Changing a minibinder against a Mailhella heme-binding protein

The target is a heme-binding protein from Mailhella.

Target sequence: MIEQAKVLLALQAAAGLAGEGAPVAVCVTDEHGFLLGFTQMDGCNSHLFLMATAKARTASRMGVSTSQFHARLVREQLTLADFNEESFTSVSGGVPVRDAGGRLLGAVAVSGRRPEEDEELALSLAEMLASHR

Starting binder: SLSFAEFVSLVNEALRRYGKNASEALREVFKKAKEDLNDLEKELYRLAARFLIRKYARRKGFSAEELERILEEVFA

Predicted starting complex, target first:
Amino acid sequence: MIEQAKVLLALQAAAGLAGEGAPVAVCVTDEHGFLLGFTQMDGCNSHLFLMATAKARTASRMGVSTSQFHARLVREQLTLADFNEESFTSVSGGVPVRDAGGRLLGAVAVSGRRPEEDEELALSLAEMLASHR
Amino acid sequence: SLSFAEFVSLVNEALRRYGKNASEALREVFKKAKEDLNDLEKELYRLAARFLIRKYARRKGFSAEELERILEEVFA
């Protein structure tokens, strides 16, 4: 499980790292997709909460980034419905958090900007959440 | 010592002012920030700066390699 202290530090850092631009929402989950922490910049709409949580849930339960999941759907000619999960998404911005041994610790997701920008920030936050002391 | 917000601001300002030529400015910011940080804080500051460098370099169309080298050197 991701340490709460790291969750709080990553969430606190997120707004500064995102910088100026459209507001973002950030969701961190455990390895089961249950919420460990959430933050959003002022001005986020409720859809961003739903998207960030769906991205983190997808990444944690599938064990891959939502962009990798998208590539799988395309490659295997599948749709989200084939996975029988109501709140999955293949929009980039959700990434798994793994320890040095590759063990899944949870996931982090960003929503609110372009998908590639959301994923870039999520990857950086994932490294912070996975960092060893 | 620099707070995380101050560190982010100084890194962004160095990048804005000097662009691909920000090596010396960033080195001074990194050295100042590293003072009095514990190991977790050092790692978080390092990863934050790496993100900011990569983002800026991509936006401006130059290679981040030299600036990242300076970052890794100071935080080693």

None of these binders has been made or tested; all structures and binding effects are predictions.

Round 1. The binder's Arg50 and Arg58 form salt bridges with target Glu127 and Glu120, while its Phe51 lies against target Leu17, Glu120, Leu121 and Ser124. What do p.Arg50His, p.Phe51Trp and p.Arg58Lys do together?

Prediction: Computed binding goes down, and the start remains the working design. The variant cannot be placed reliably. Histidine, short and mostly neutral, may be a poor partner for glutamate, or tryptophan may be too bulky.

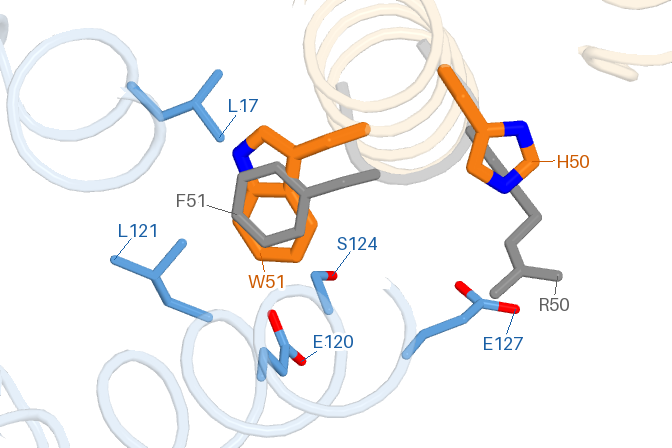
Changes p.Phe51Trp and p.Arg50His, old side chains gray and new orange, with target Leu17, Glu120, Leu121 and Glu127 in blue. Throughout, dashed lines are the polar contacts of just the one model drawn; the text goes by what most predictions agree on, which may be fewer bonds.

Round 2. What about p.Phe4Trp with p.Phe51Trp, given that binder Phe4, on helix 1, touches target Ala13 and Leu17?

Prediction: The pair is predicted to bind worse, and its position on the target is uncertain. Either larger ring could crowd target Leu17.

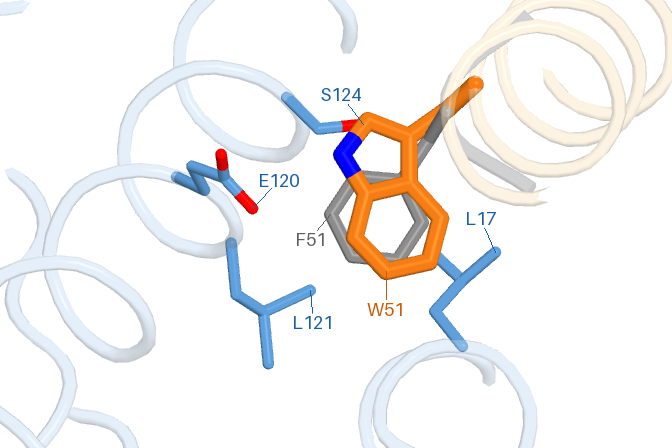
The change p.Phe51Trp beside target Leu17, Glu120, Leu121 and Ser124.

Round 3. Binder Leu40 grazes target Lys6, Leu9 and Ser131, and binder Lys55 hydrogen-bonds to the target's Ala18 backbone. What follows from p.Leu40Tyr, p.Lys55Val and p.Arg58His?

Prediction: Predicted affinity decreases, with no dependable structure to inspect. Valine cannot make lysine's hydrogen bond, and histidine probably weakens the pairing with target Glu120.

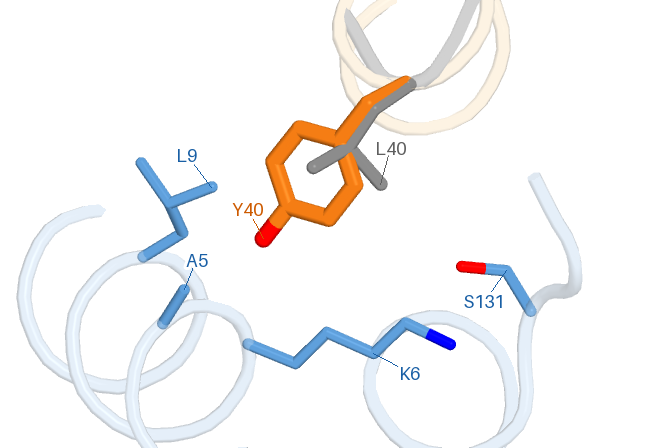
The change p.Leu40Tyr, overlaid on the earlier pose, near target Lys6, Leu9 and Ser131.

Round 4. Binder Phe51 and Leu52 both rest on target Leu17. How do p.Phe51Tyr, p.Leu52Phe and p.Arg58Gln fare?

Prediction: Predicted binding is weaker, and no clear arrangement emerges. Glutamine lacks the charge for a salt bridge to target Glu120, though either new ring might also contribute.

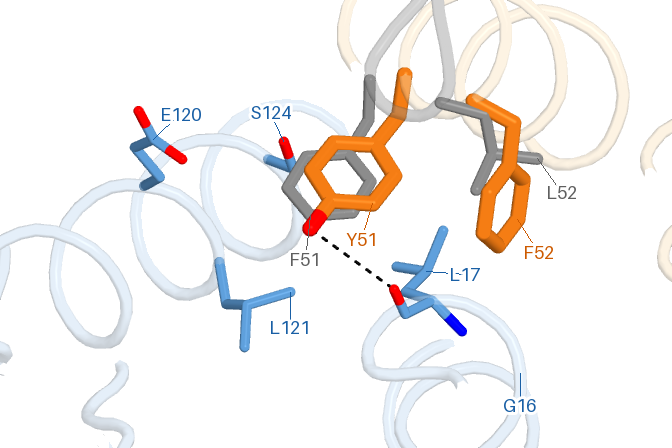
Changes p.Phe51Tyr and p.Leu52Phe with target Leu17, Glu120, Leu121 and Ser124.

Round 5. Binder Leu47 contacts target Glu127 and Met128, while binder Leu67, on helix 4, has no steady partner. What happens with p.Leu47Val, p.Arg58Lys and p.Leu67Pro?

Prediction: Computed binding is about the same, so the working design stays. Binder Val47 keeps both contacts and adds target Ser124, although binder Leu52 leaves target Leu17. The new lysine still pairs with target Glu120, suggesting that either positive side chain serves.

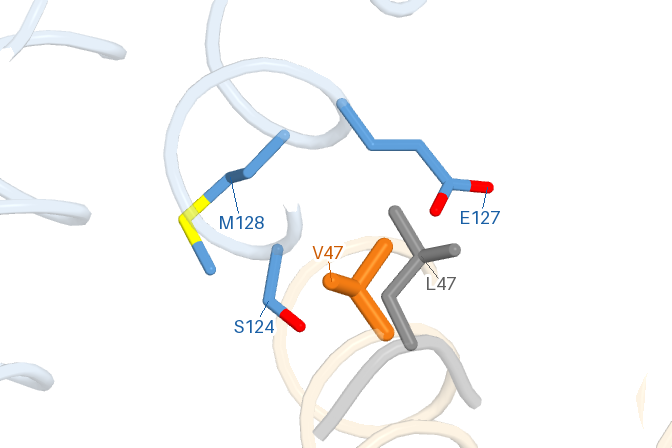
The change p.Leu47Val beside target Ser124, Glu127 and Met128.

Round 6. What does p.Leu47Ile do alone, at that same helix 3 site against target Glu127 and Met128?

Prediction: Predicted affinity increases greatly, and this becomes the working design. Isoleucine touches target Ser124, Glu127 and Met128. Binder Arg46 gains a salt bridge to that glutamate, which also now lies near the binder's negative Glu43. Valine reaches the same residues, so the advantage may come from a snugger fit, with branching near the backbone plus an extra carbon.

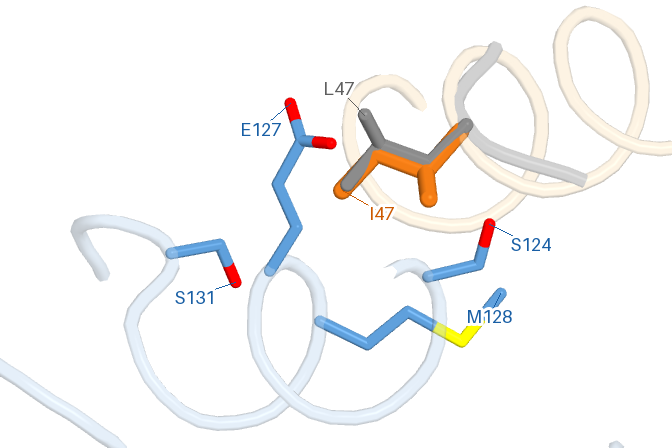
The change p.Leu47Ile with target Ser124, Glu127, Met128 and Ser131.

Round 7. Binder Leu52 leans on target Leu17. What is the effect of p.Leu52Trp?

Prediction: Computed binding goes down sharply, and the binder has no trustworthy placement. The double ring probably needs more room than this site offers.

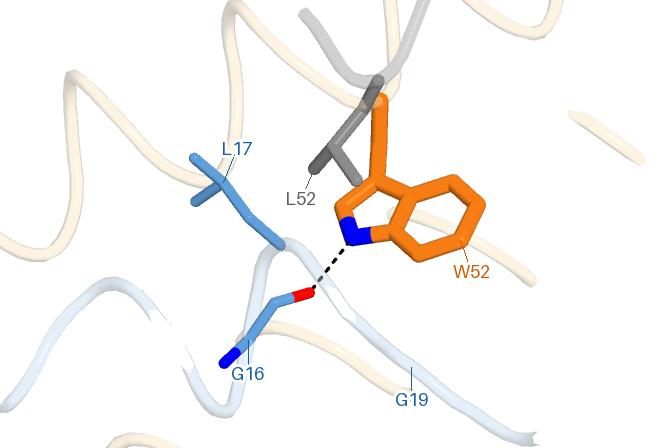
The change p.Leu52Trp near target Gly16, Leu17 and Gly19.

Round 8. And p.Leu52Ile, at the same contact with target Leu17?

Prediction: This variant is predicted to bind worse. Binder Ile52 still touches target Leu17, as binder Ala48 now does, but binder Lys55 loses a hydrogen bond to that residue's backbone. Different branching may shift the local packing.

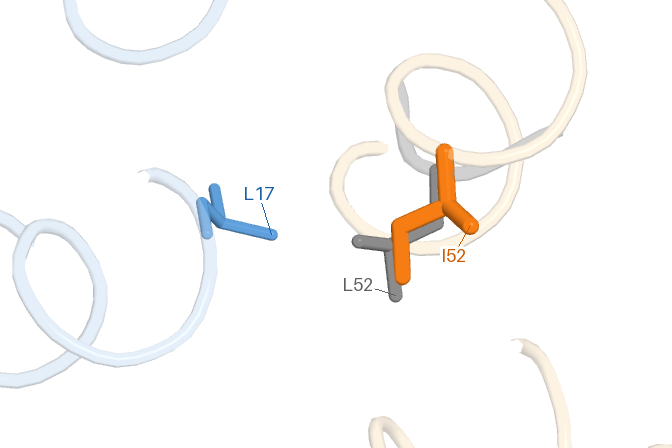
The change p.Leu52Ile beside target Leu17.

Round 9. Binder Ala48 only brushes target Leu17 and Met128, and binder Arg50 pairs with target Glu127. What comes of p.Ala48Leu and p.Arg50Gln?

Prediction: Predicted binding is much weaker, without a reliable model of the complex. Removing the charge could be responsible, as could an awkward fit for leucine's forked side chain.

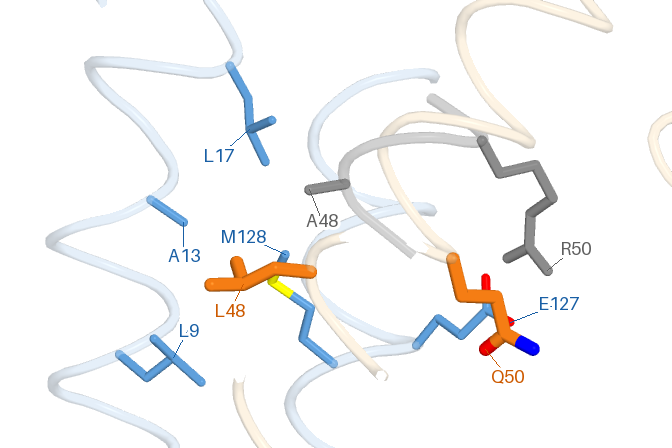
Changes p.Ala48Leu and p.Arg50Gln with target Ala13, Leu17, Glu127 and Met128.

Round 10. Binder Arg46 bridges to target Glu127, while binder Phe51 and Leu52 cover target Leu17. What about p.Arg46Lys, p.Phe51Val and p.Leu52Ser?

Prediction: Predicted affinity decreases steeply, and the contacts are unresolved. Valine and serine likely supply too little nonpolar surface to cover the target's leucines.

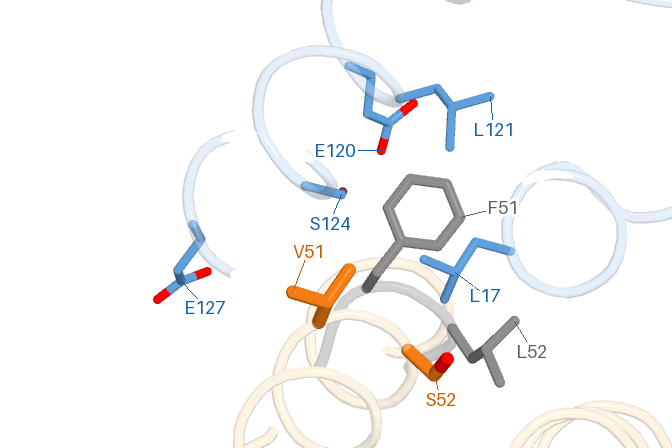
Changes p.Phe51Val and p.Leu52Ser near target Leu17, Glu120, Leu121 and Ser124.

Round 11. Binder Glu43 touches target Ser131 and sits near target Glu127; binder Phe51 still spans target Leu17 and Leu121. What do p.Glu43Asn and p.Phe51Tyr bring?

Prediction: Computed binding goes up, and both changes are kept. Asparagine hydrogen-bonds to target Ser131, and tyrosine retains the ring's contacts. Binder Leu40 and Ala48 settle against target Leu9 and Leu17, respectively, while binder Lys55 loses its backbone bond, which thus seems dispensable. Relief of charge repulsion is a plausible cause, but neither change is isolated.

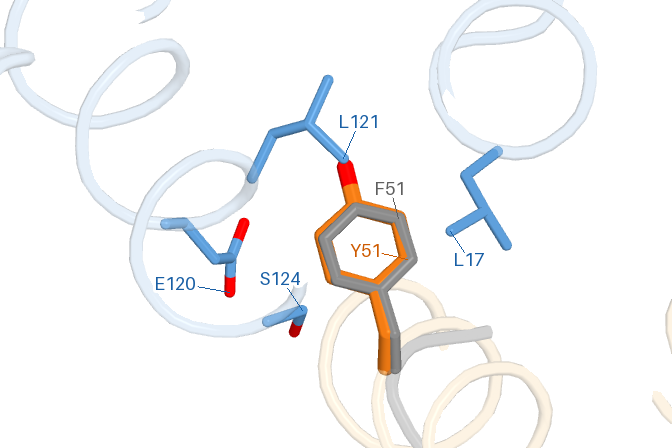
The change p.Phe51Tyr with target Leu17, Glu120, Leu121 and Ser124.

Round 12. Binder Val8 skims target Gly16 and Leu17, and binder Ala48 rests on that leucine. How do p.Val8Leu and p.Ala48Asp turn out?

Prediction: The design is predicted to bind far worse, and where it sits is unclear. Burying aspartate's charge against leucine is probably costly, though the other change may matter too.

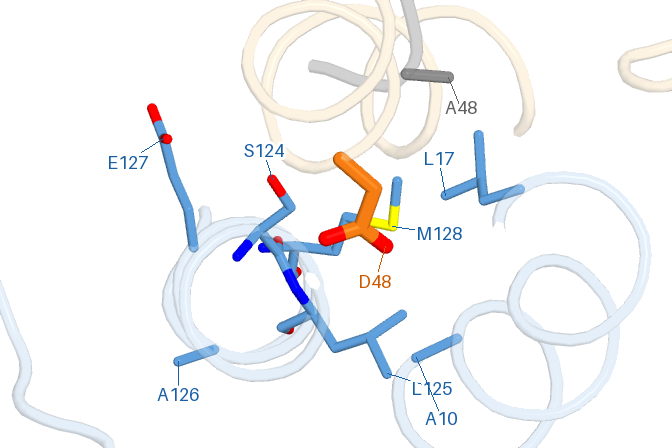
The change p.Ala48Asp, overlaid on the earlier pose, near target Leu17, Ser124, Leu125 and Met128.

Round 13. Binder Asp39 just reaches target Arg133, binder Leu44 touches target Met128, and binder Arg58 pairs with target Glu120. What results from p.Asp39Glu, p.Leu44Val and p.Arg58Lys?

Prediction: Predicted binding is stronger, and all three enter the working design. Valine contacts target Leu9 and Met128, lysine keeps the salt bridge, and glutamate's contact remains marginal. Binder Leu40 also gains target Lys6. The smaller valine might let the helix seat closer, but its share is unknown.

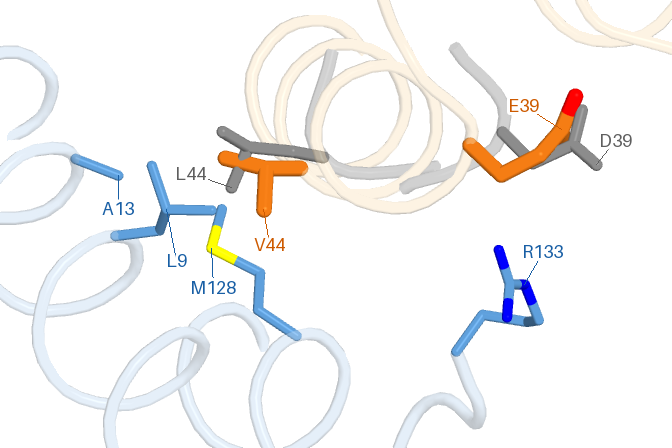
Changes p.Leu44Val and p.Asp39Glu with target Leu9, Ala13, Met128 and Arg133.

Round 14. Binder Leu40 now lies against target Ala5, Lys6 and Leu9, and binder Ala48 against target Leu17. What happens with p.Leu40Tyr and p.Ala48Met?

Prediction: Predicted affinity increases, and both are carried forward. Tyrosine contacts target Lys6, Leu9, Ser131 and Arg133, hydrogen-bonds to the target's Met128 backbone, and makes a backbone-to-backbone bond with target Arg133. Methionine spans target Ala13, Leu17 and Met128. Together they probably fill unused space.

Neighbours adjust too. Binder Phe4 gains target Leu9 and Gln12, binder Val8 takes over from Phe4 and Leu52 on target Leu17, and binder Tyr51 leaves target Ser124.

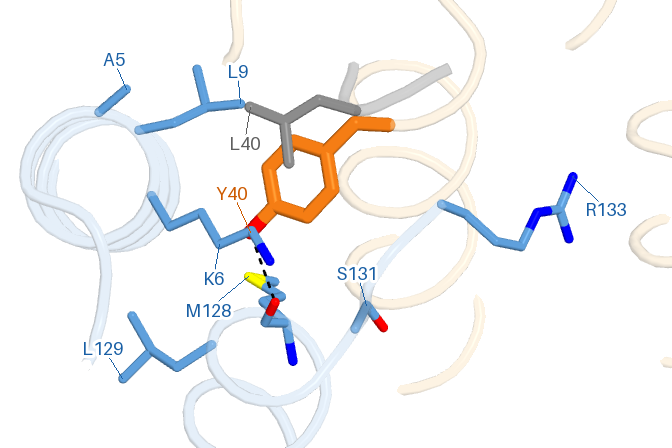
The change p.Leu40Tyr among target Lys6, Leu9, Met128, Ser131 and Arg133.

Round 15. Binder Glu39 now forms a salt bridge with target Arg133, while binder Lys55 sits near the similarly charged target Arg113. What do p.Glu39Lys and p.Lys55Ser do?

Prediction: Computed binding goes far down. Neither new residue holds a steady contact. The lost salt bridge may outweigh any relief from repulsion, or the original lysine may help in ways its contacts do not show.

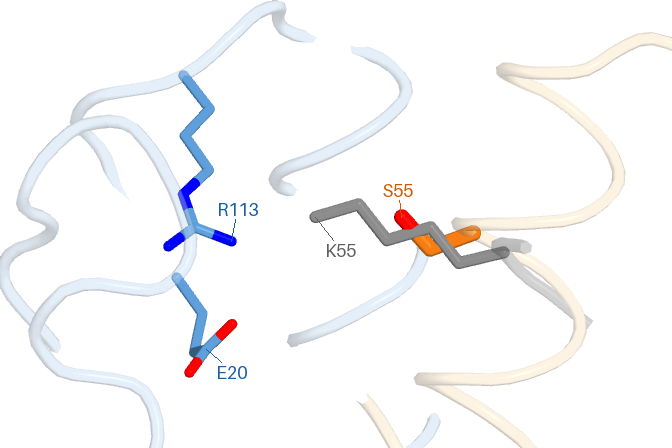
The change p.Lys55Ser near target Glu20 and Arg113.

Round 16. Binder Asn12 hydrogen-bonds to target Glu20, and binder Lys55 remains near target Arg113. What about p.Asn12Lys with p.Lys55His?

Prediction: Predicted binding is far weaker. Lysine pairs with target Glu20 and bonds to the target's Gly16 backbone, and binder His55 and Tyr56 also hydrogen-bond to that glutamate. However, binder Val8 loses contacts and binder Glu39 loses its salt bridge. The new polar bonds may not repay the cost of shedding water and disturbing existing ones.

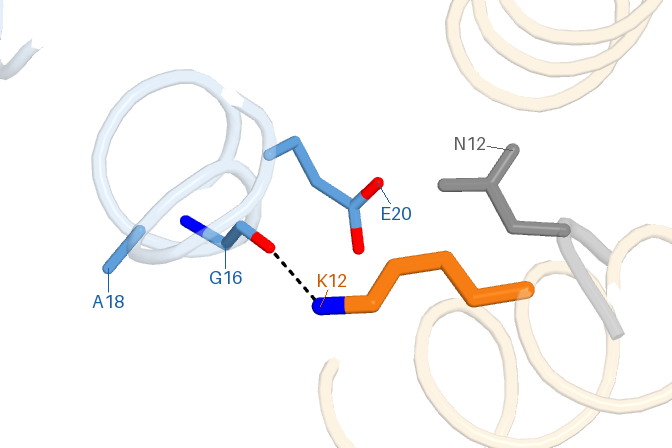
The change p.Asn12Lys beside target Gly16, Ala18 and Glu20.

Round 17. Binder Met48 sits among target Ala13, Leu17 and Met128. How does p.Met48Phe compare?

Prediction: Predicted affinity decreases markedly. The ring touches the same residues and binder Tyr51 regains target Ser124, but the binder again loses Val8 contacts and the Glu39 salt bridge. A rigid ring may displace the binder where flexible methionine adapts.

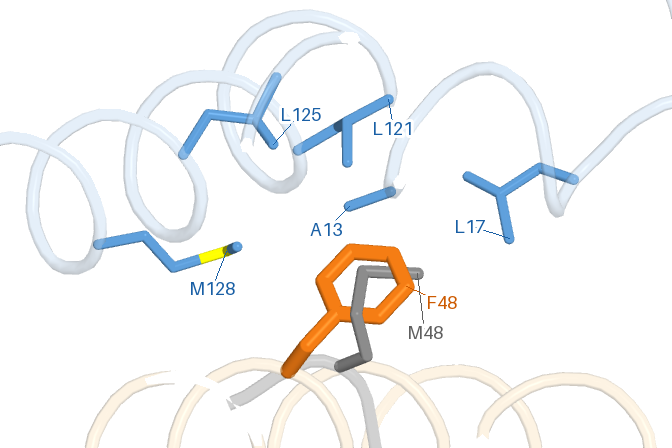
The change p.Met48Phe among target Ala13, Leu17, Leu121, Leu125 and Met128.

Round 18. Binder Glu39 and Asn43 bond to target Arg133 and Ser131, and binder Tyr51 covers target Leu17, Glu120 and Leu121. What follows from p.Glu39Asp, p.Asn43Met and p.Tyr51Arg?

Prediction: This combination is predicted to bind much worse and yields no credible pose. A shorter acid, a missing hydrogen bond and a charge facing leucines could each contribute.

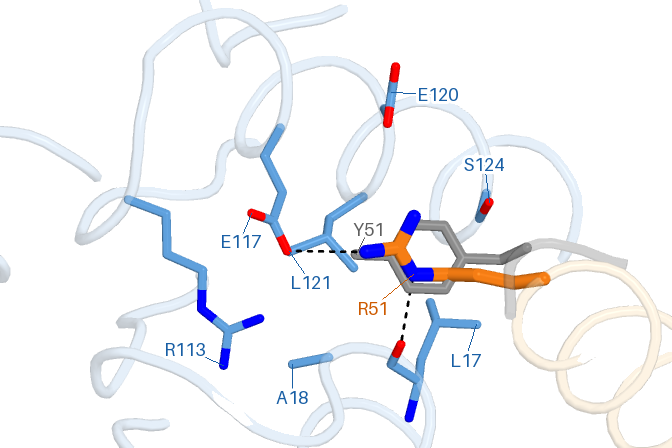
The change p.Tyr51Arg with target Leu17, Arg113, Glu117, Glu120 and Leu121.

Round 19. Binder Phe4 contacts target Leu9, Gln12 and Ala13. What does p.Phe4Ile do?

Prediction: Computed binding holds roughly level, and the working design is unchanged. Isoleucine keeps target Gln12 and Ala13. Binder Val8 loses contacts and binder Asn12 its hydrogen bond, while binder Leu52 returns to target Leu17, perhaps compensating.

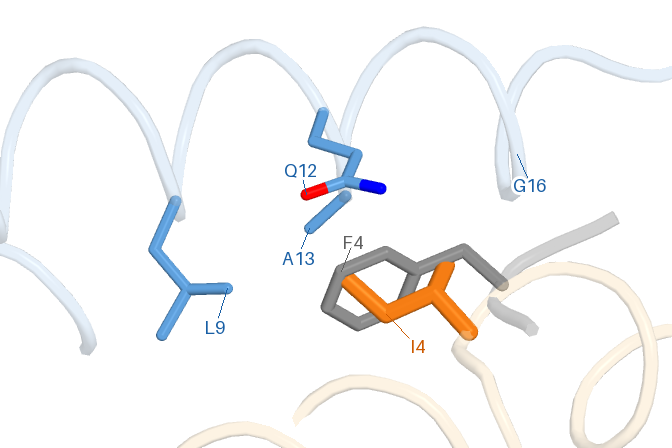
The change p.Phe4Ile near target Leu9, Gln12, Ala13 and Gly16.

Which design comes out best? It carries p.Asp39Glu, p.Leu40Tyr, p.Glu43Asn, p.Leu44Val, p.Leu47Ile, p.Ala48Met, p.Phe51Tyr and p.Arg58Lys, and is predicted to bind far better than the start.

Final binder: SLSFAEFVSLVNEALRRYGKNASEALREVFKKAKEDLNEYEKNVYRIMARYLIRKYAKRKGFSAEELERILEEVFA

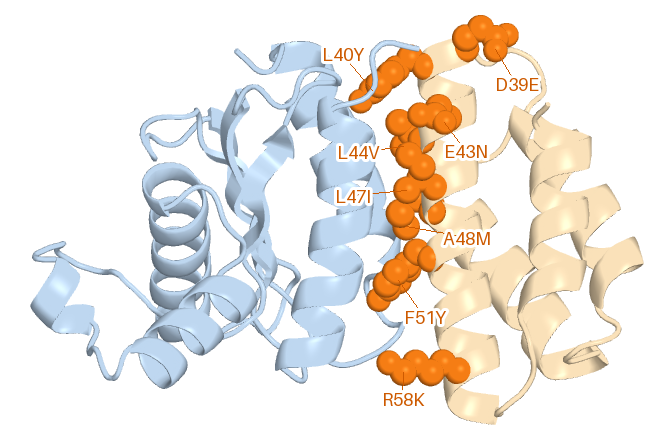
The whole final complex, target pale blue and binder pale orange, with side chains that differ from the start as orange spheres.

What does this target want from a binder? The predictions favor a largely nonpolar face on helix 3 covering target Leu9, Ala13, Leu17, Leu121 and Met128. On the binder, that means Ile47, the only change to raise predicted affinity alone, with compact Val44, flexible Met48 and aromatic Tyr40 and Tyr51, supported by Phe4 and Val8 on helix 1.

Around that face, they favor positive binder residues at 46 and 50 for target Glu127 and at 58 for target Glu120, glutamate at 39 for target Arg133, and asparagines at 12 and 43 for target Glu20 and Ser131. They disfavor phenylalanine at binder position 48 and tryptophan or isoleucine in place of Leu52. Less certainly, since these changes come in groups, they argue against leucine or aspartate at 48, tryptophan, valine or arginine at 51, replacing Lys55, and removing the charges that form salt bridges.